Binder mutations against an HTH asnC-type domain-containing protein

The target is an HTH asnC-type domain-containing protein from Pedobacter antarcticus.

Target sequence: MKTQLDSTSIGILKLLHQNGKLTNKELANSLHLSISPIFERRKRLEDLGFIKKYIAVIDRSKIESGLICITKITMLKHTGESFSNFRQCVLHAKEVLECYQLTGTFDFMLKIKTPDMASYHEFVKHNLANIEDVGKIMTSSVISQIKSEYDQTV

Starting minibinder sequence: SDEELKYLEAVLKRLKEAYEEFKKELGEDAEIILGFELEYFKDENGKLRVKLIEIKAFDKDGNLYRIIKQ

The predicted pose of the binder on its target:
Amino acid sequence: MKTQLDSTSIGILKLLHQNGKLTNKELANSLHLSISPIFERRKRLEDLGFIKKYIAVIDRSKIESGLICITKITMLKHTGESFSNFRQCVLHAKEVLECYQLTGTFDFMLKIKTPDMASYHEFVKHNLANIEDVGKIMTSSVISQIKSEYDQTV
Amino acid sequence: SDEELKYLEAVLKRLKEAYEEFKKELGEDAEIILGFELEYFKDENGKLRVKLIEIKAFDKDGNLYRIIKQ
């Protein structure tokens, strides 16, 4: 059974999802409460991990763009050890923005950002293809991002 | 190795040729976005190879202009 948040805590999450820069005073005003219960609940939400972090969502089209690829990988061996080793290698790779383990034809799907295709090739060669038990690597360039998780409501 | 670079260089050359071809067809001022699909695999000697599978050309609004299968 999951921990149930009160209506004030849910209200804080909804407001911060729309604008993470809201102060405790602004939250209190919006929720018709004093600052103290807002401060305490916001801190608790942060401490318990309901709020993992605050980030700016950047419009990358207004700054330097690089190459983004969706890269799908098969493993030659389907063992806990081979998959664990792959996950560890990926966790240490700065170029990998996202990694999902899948069912179906491919075992993993990665979102990878590099400056250009030559650097993408070097990344694959030195950081993916050299991982033990990696088989096929299929790469699709990303033309545009139509929707992301930041477009979702709480 | 020289063989691995040969395959990457062939892919890059083909993409450049496709871009220039589309610019000829659409005009010098046309904004063209190329997408691609690649396959990486190890050959019989364990060396990494890369193969261009497909090129797609889009306009600036994301409308598909052409697909070229390799």

All structures and binding effects described here are computed predictions, not laboratory measurements.

1. The starting binder is the first parent sequence, meaning the best design so far. Its helix residue L15 rests on target M117, while in its strands L34 grazes target S141 and I143, L38 meets M117 and T139, and F58 meets I143. What do L15->K, L34->Q, L38->I and F58->Y do together? Result: They are predicted to be harmful, so the parent sequence stays. All four keep the same partners, leaving the decline unexplained by contacts.

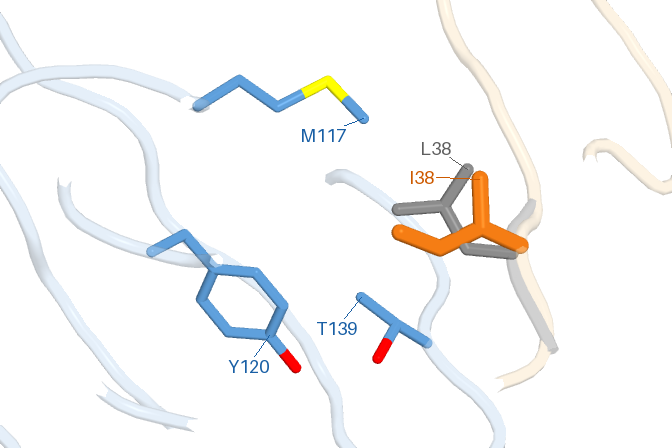
L38->I is shown beside target M117, Y120 and T139, with the old side chain gray, the new one orange and target residues blue. Each close-up shows one of several predicted models, with close polar atoms joined by dashes; only those that persist from model to model count as bonds in the text.

2. Binder E4, in the helix, forms a salt bridge with target K125, and F58 lies against target I143. How do E4->R and F58->L fare? Result: The pair is predicted to be harmful and is dropped. L58 still reaches I143, while R4 touches K125 without a salt bridge. Placing two positive charges together may contribute.

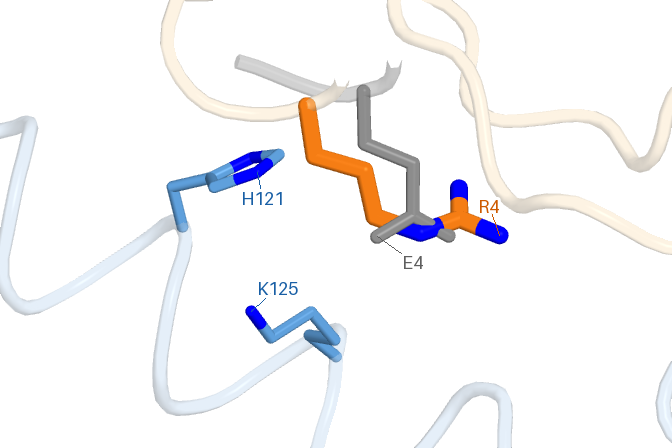
E4->R is shown near target H121 and K125.

3. Binder L8, in the helix, touches target H121, and E39, in the first strand, touches target M138. What follows from L8->I and E39->L? Result: This design is predicted to be helpful and becomes the parent sequence. I8 stays on H121, and L39 contacts target K136 as well as M138. Leucine plausibly suits methionine and the hydrocarbon stem of lysine, although either mutation could supply the gain.

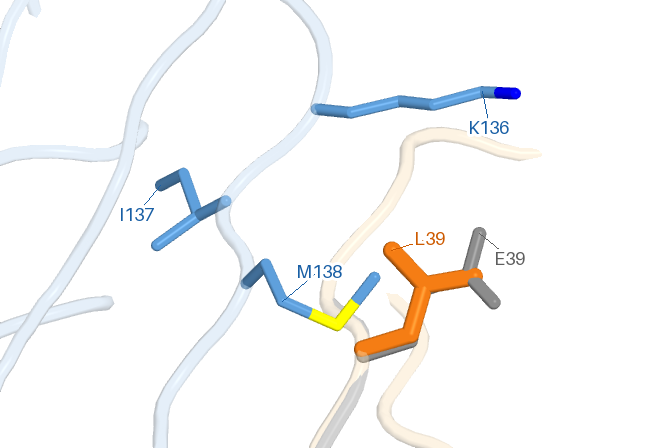
E39->L is shown with target K136, I137 and M138.

4. Binder F36 sits against target L67, M117 and S141, and its backbone hydrogen-bonds to S141; F58 touches target I143. What is the effect of F36->L with F58->L? Result: The predicted effect is harmful, and neither is kept. L58 holds its contact and L36 its backbone bonds, but L36 misses L67, and binder E4 loses its salt bridge. Leucine may be too short for this hydrophobic patch.

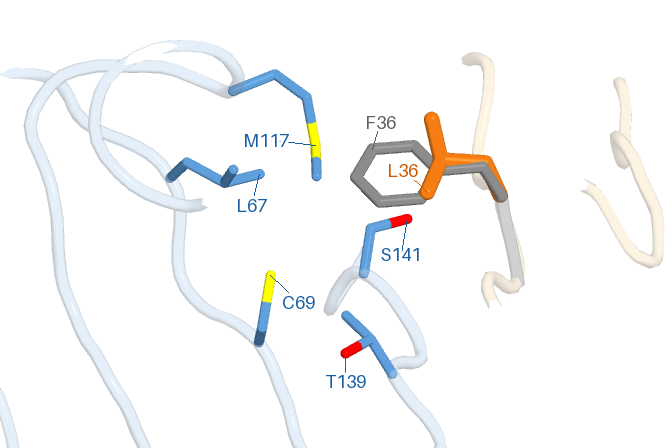
F36->L is shown with target L67, C69, M117, T139 and S141.

5. Binder L15 leans on target M117, and I33, in the first strand, on target I143. How does a design with L15->M and I33->K compare? Result: The two are predicted to be helpful and enter the parent sequence. M15 remains on M117, while K33 keeps touching I143 and adds a hydrogen bond to its backbone. Binder F36 also reaches target C69. These additions may explain the advance.

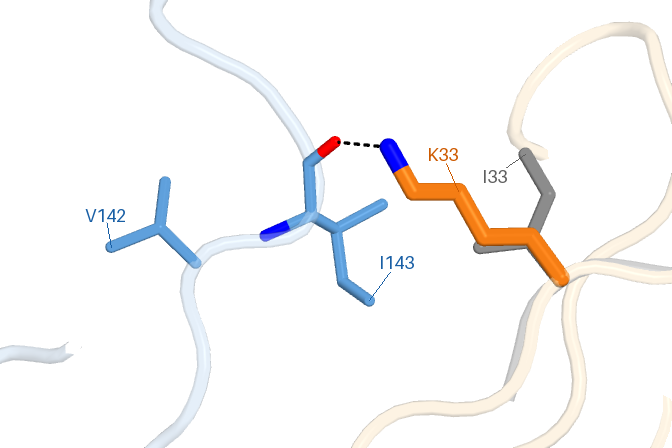
I33->K is shown next to target V142 and I143.

6. Binder L12, in the helix, contacts target M117, whereas K6, E9 and Y65 have no lasting target partner. What comes of K6->R, E9->M, L12->E and Y65->L? Result: Predicted to be helpful, all four join the parent sequence. E12 touches M117 and hydrogen-bonds to its backbone, despite the like charge of target D116 nearby. M9 brushes target A118, while R6 and L65 make no regular contact. Binder L5 gains target A118 and H121, and I8 gains M117, perhaps because the helix seats better. That comes despite losing the E4 salt bridge and the contacts of binder L38 with M117 and Y40 with target Y120.

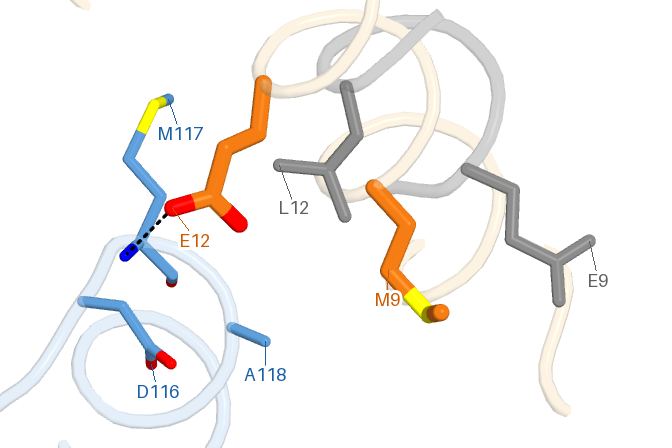
L12->E and E9->M are shown with target D116, M117 and A118.

7. Binder I8 now touches target M117 and H121, and F36 covers target L67, C69, M117 and S141. What happens with I8->M and F36->Q? Result: They are predicted to be very harmful and are discarded. M8 keeps both partners. Q36 adds a hydrogen bond to S141 but gives up L67 and C69, and binder K33 loses its hydrogen bond. A polar amide probably replaces the ring poorly on this nonpolar surface.

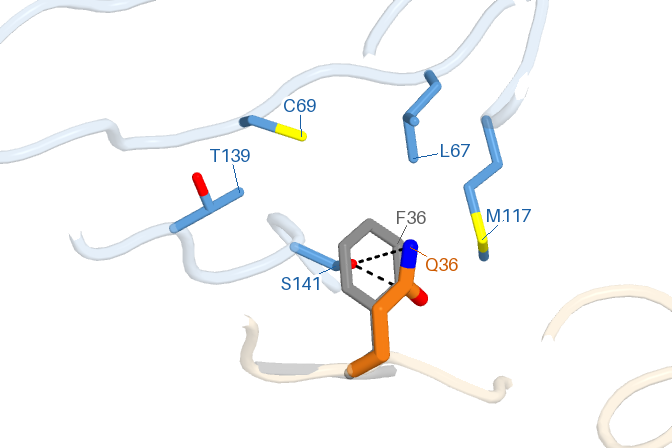
F36->Q is shown with target L67, C69, M117, T139 and S141.

8. Binder E12 bonds to the backbone of target M117; along the first strand, G35 skims target S141 and I143, E37 touches M138, and L39 touches K136 and M138. How do E12->F, G35->P, E37->Q and L39->F perform? Result: The set is predicted to be strongly harmful, leaving the parent sequence unchanged. F12 loses the bond and only grazes M117. P35 rests on I143, Q37 adds a hydrogen bond to target S140, and F39 keeps both partners. Binder F36 slips off target C69. Proline may strain the strand, though no mutation is isolated.

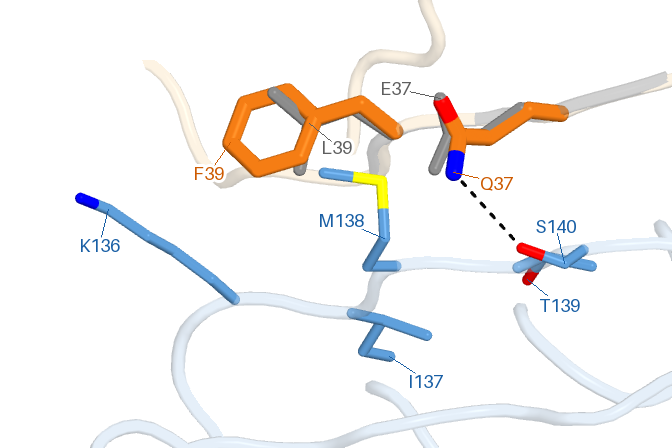
L39->F and E37->Q are shown along target K136, I137, M138, T139 and S140.

9. Binder E12 is hydrogen-bonded to target M117, and the F36 ring reaches target L67, C69, M117 and S141. What do E12->L and F36->V bring? Result: The prediction is harmful, so both are set aside. L12 touches M117 without the bond, and binder K33 loses its own hydrogen bond. V36 retains only backbone bonds to S141, suggesting that strand pairing cannot make up for an uncovered patch.

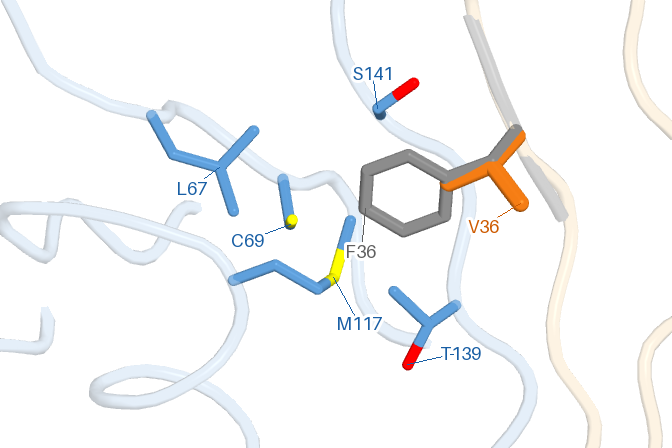
F36->V is shown with target L67, C69, M117, T139 and S141.

10. Binder Y40, in the first strand, hydrogen-bonds to target H121, lies on V124 and I137, and pairs with the I137 backbone; I8 touches target M117 and H121. What is the outcome of I8->Y with Y40->V? Result: This design is predicted to be severely harmful and is not retained. Y8 adds target Y120, but V40 keeps only V124 and the backbone pairing, and binder K33 loses its hydrogen bond. Valine cannot bond to H121, and the bulky Y8 may also disturb the fit.

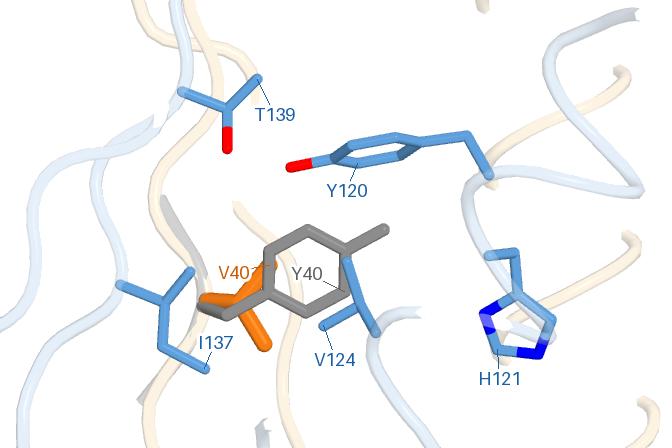
Y40->V is shown with target Y120, H121, V124, I137 and T139.

11. Binder E12 bonds to target M117 close to D116, and E37 rests on target M138. How do E12->A and E37->Q affect the design? Result: They are predicted to be harmless, with no real gain, so the parent sequence stands. A12 hardly reaches M117, while Q37 adds a hydrogen bond to target S140. The E12 bond appears dispensable, perhaps because removing it also relieves repulsion from D116, or because Q37 compensates.

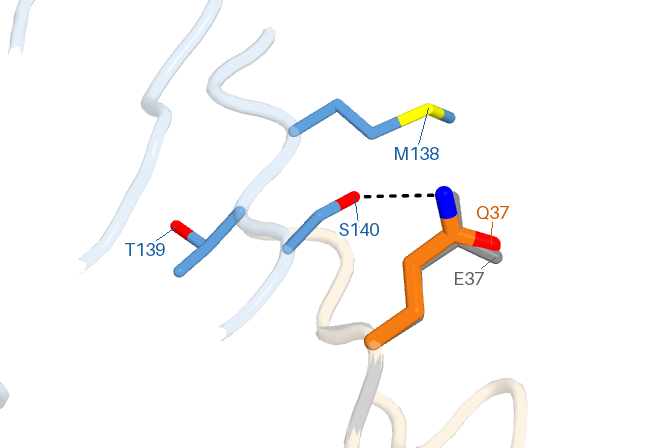
E37->Q is shown with target M138, T139 and S140.

12. Binder E37 contacts target M138, and Y40 engages target H121, V124 and I137. What about E37->D with Y40->R? Result: The combination is predicted to be very harmful and is left behind. D37 adds a hydrogen bond to target S140, and R40 reproduces the tyrosine's contacts. However, binder L5 leaves target A118, and binder K33 and K42 lose their bonds to the backbones of target I143 and A129. A flexible, charged arginine may fit less well than a ring, though aspartate, a poor strand former, could share responsibility.

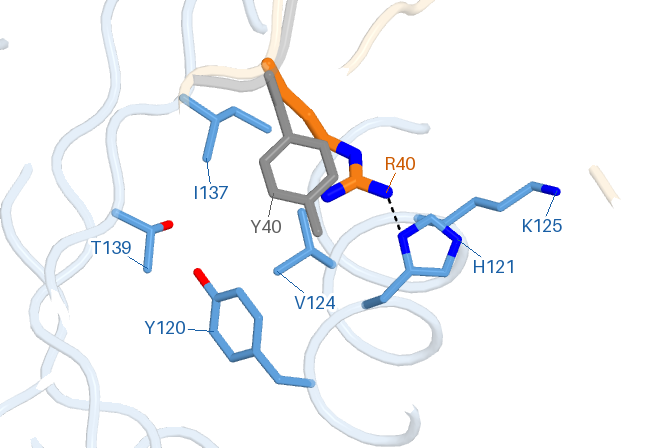
Y40->R is shown with target Y120, H121, V124, K125, I137 and T139.

13. Binder E4 grazes target H121, I8 touches M117 and H121, L38 pairs with the T139 backbone, and L39 lies on K136 and M138. Where do E4->D, I8->L, L38->Q and L39->F lead? Result: They are predicted to be markedly harmful, and none is adopted. D4 settles on H121, Q38 adds contact with T139, and L8 and F39 keep their partners. Binder K33 loses its hydrogen bond and F36 loses target C69, but the contacts identify no single cause.

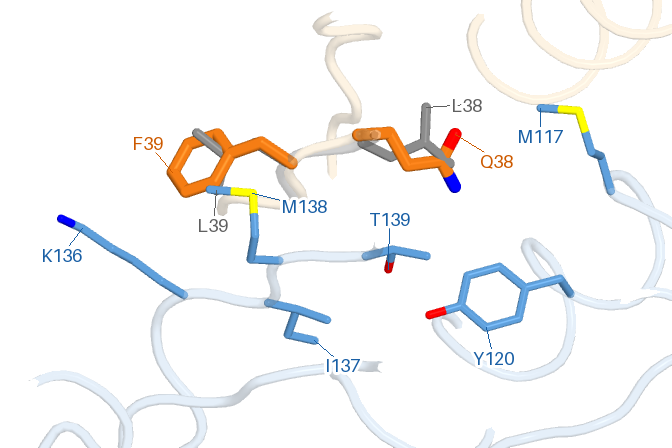
L38->Q and L39->F are shown with target M117, Y120, K136, I137, M138 and T139.

14. Binder E37 sits on target M138, while Y40 bonds to target H121 and covers V124 and I137. What do E37->Q and Y40->H do? Result: This pair is predicted to be harmless but no better, so the parent sequence remains. Q37 again bonds to target S140, H40 preserves every tyrosine contact, and binder L5 gains target E122. Histidine likely substitutes well because it too is a flat ring that can hydrogen-bond.

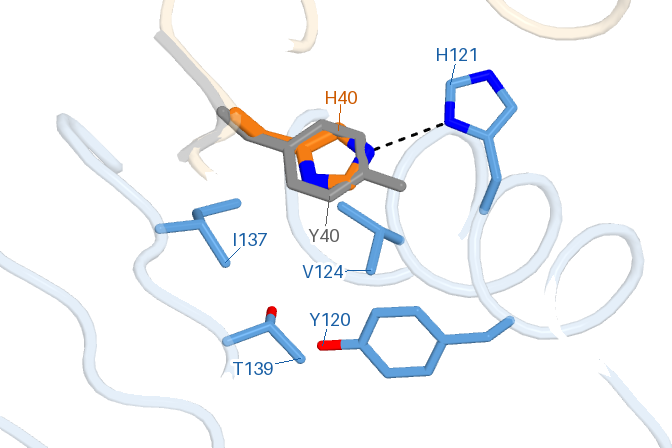
Y40->H is shown with target Y120, H121, V124, I137 and T139.

15. Binder E4 skims target H121, K33 bonds to the I143 backbone, L39 touches K136 and M138, and Y40 spans H121, V124 and I137. How do E4->H, K33->E, L39->F and Y40->V fare? Result: A strongly harmful effect is predicted, and the design is dropped. H4 contacts H121 and target K125, and F39 keeps its partners. E33 touches I143 without the bond, V40 holds only I137, and binder E12 loses its bond to target M117. The lost anchoring at both ends of the strand probably matters.

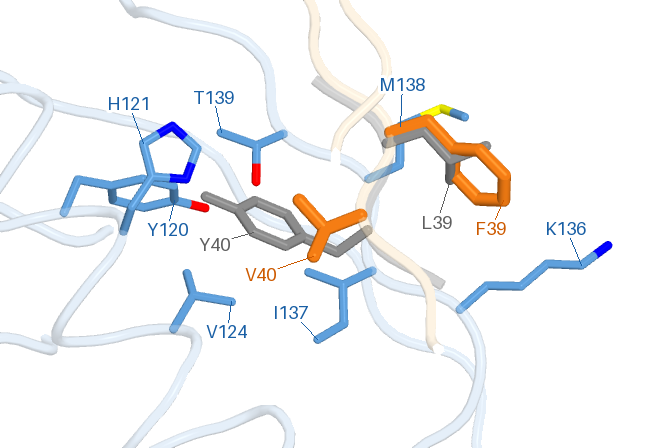
Y40->V and L39->F are shown with target Y120, H121, V124, K136, I137, M138 and T139.

16. Binder K33 touches and bonds to target I143, and Y40 meets target H121, V124 and I137. What follows from K33->W and Y40->T? Result: They are predicted to be harmful and are not carried forward. W33 lies on I143 without the bond, and T40 keeps only its backbone pairing with I137. Like valine, threonine seems too short to replace the ring.

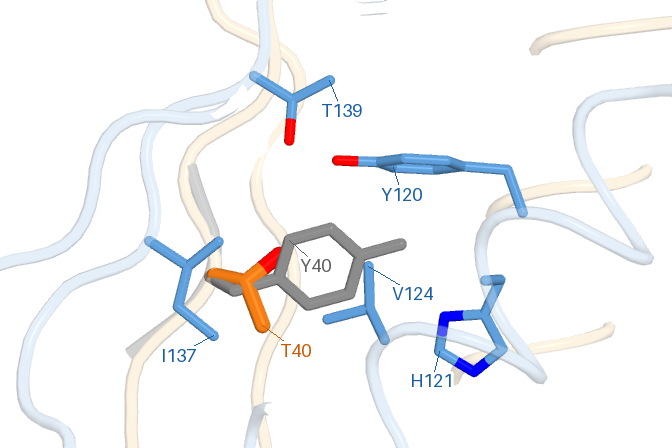
Y40->T is shown with target Y120, H121, V124, I137 and T139.

17. Binder L5 touches target A118 and H121, I8 touches M117 and H121, K33 bonds to I143, and L38 pairs with T139. What is the effect of L5->S, I8->N, K33->L and L38->Y? Result: The design is predicted to be very harmful, so the parent sequence holds. S5 has no lasting contact, N8 only brushes H121, and L33 touches I143 without the bond. Y38 reaches M117, but binder V11 loses that contact and E12 loses its hydrogen bond. Small polar residues likely loosen the helix's hydrophobic hold.

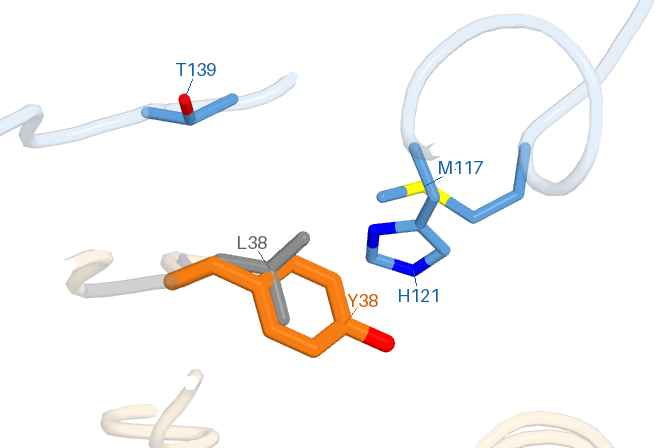
L38->Y is shown with target M117, H121 and T139.

The best overall is design 6, predicted to bind far better than the start. It carries L8->I, E39->L, L15->M, I33->K, K6->R, E9->M, L12->E and Y65->L.

Final sequence: SDEELRYIMAVEKRMKEAYEEFKKELGEDAEIKLGFELLYFKDENGKLRVKLIEIKAFDKDGNLLRIIKQ

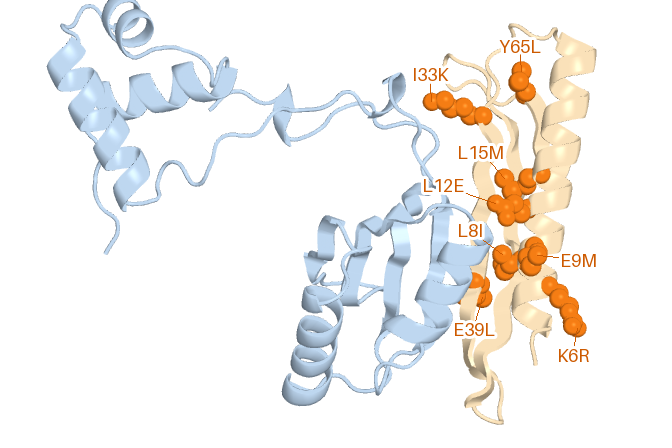
The whole final complex is shown with the target pale blue, the binder pale orange and side chains that differ from the start as orange spheres.

The predictions favor a binder strand whose positions 36, 38 and 40 pair with the backbone of target S141, T139 and I137. Position 36 does best with phenylalanine over target L67, C69 and M117. Position 40 suits a hydrogen-bonding ring, tyrosine or histidine, at target H121, V124 and I137. Favored designs have leucine at 38 and 39, with K33 and F58 at target I143, and position 37 accepts glutamate or glutamine. In the helix, nonpolar L5, I8 and V11 cover target M117, A118 and H121, while position 12 tolerates glutamate or alanine.

The predictions disfavor smaller or polar residues at 36, valine, threonine or arginine at 40, phenylalanine at 39, proline at 35, and small polar residues at 5 and 8. Because mutations always came in groups, these preferences are inferences, best supported where they recur across designs.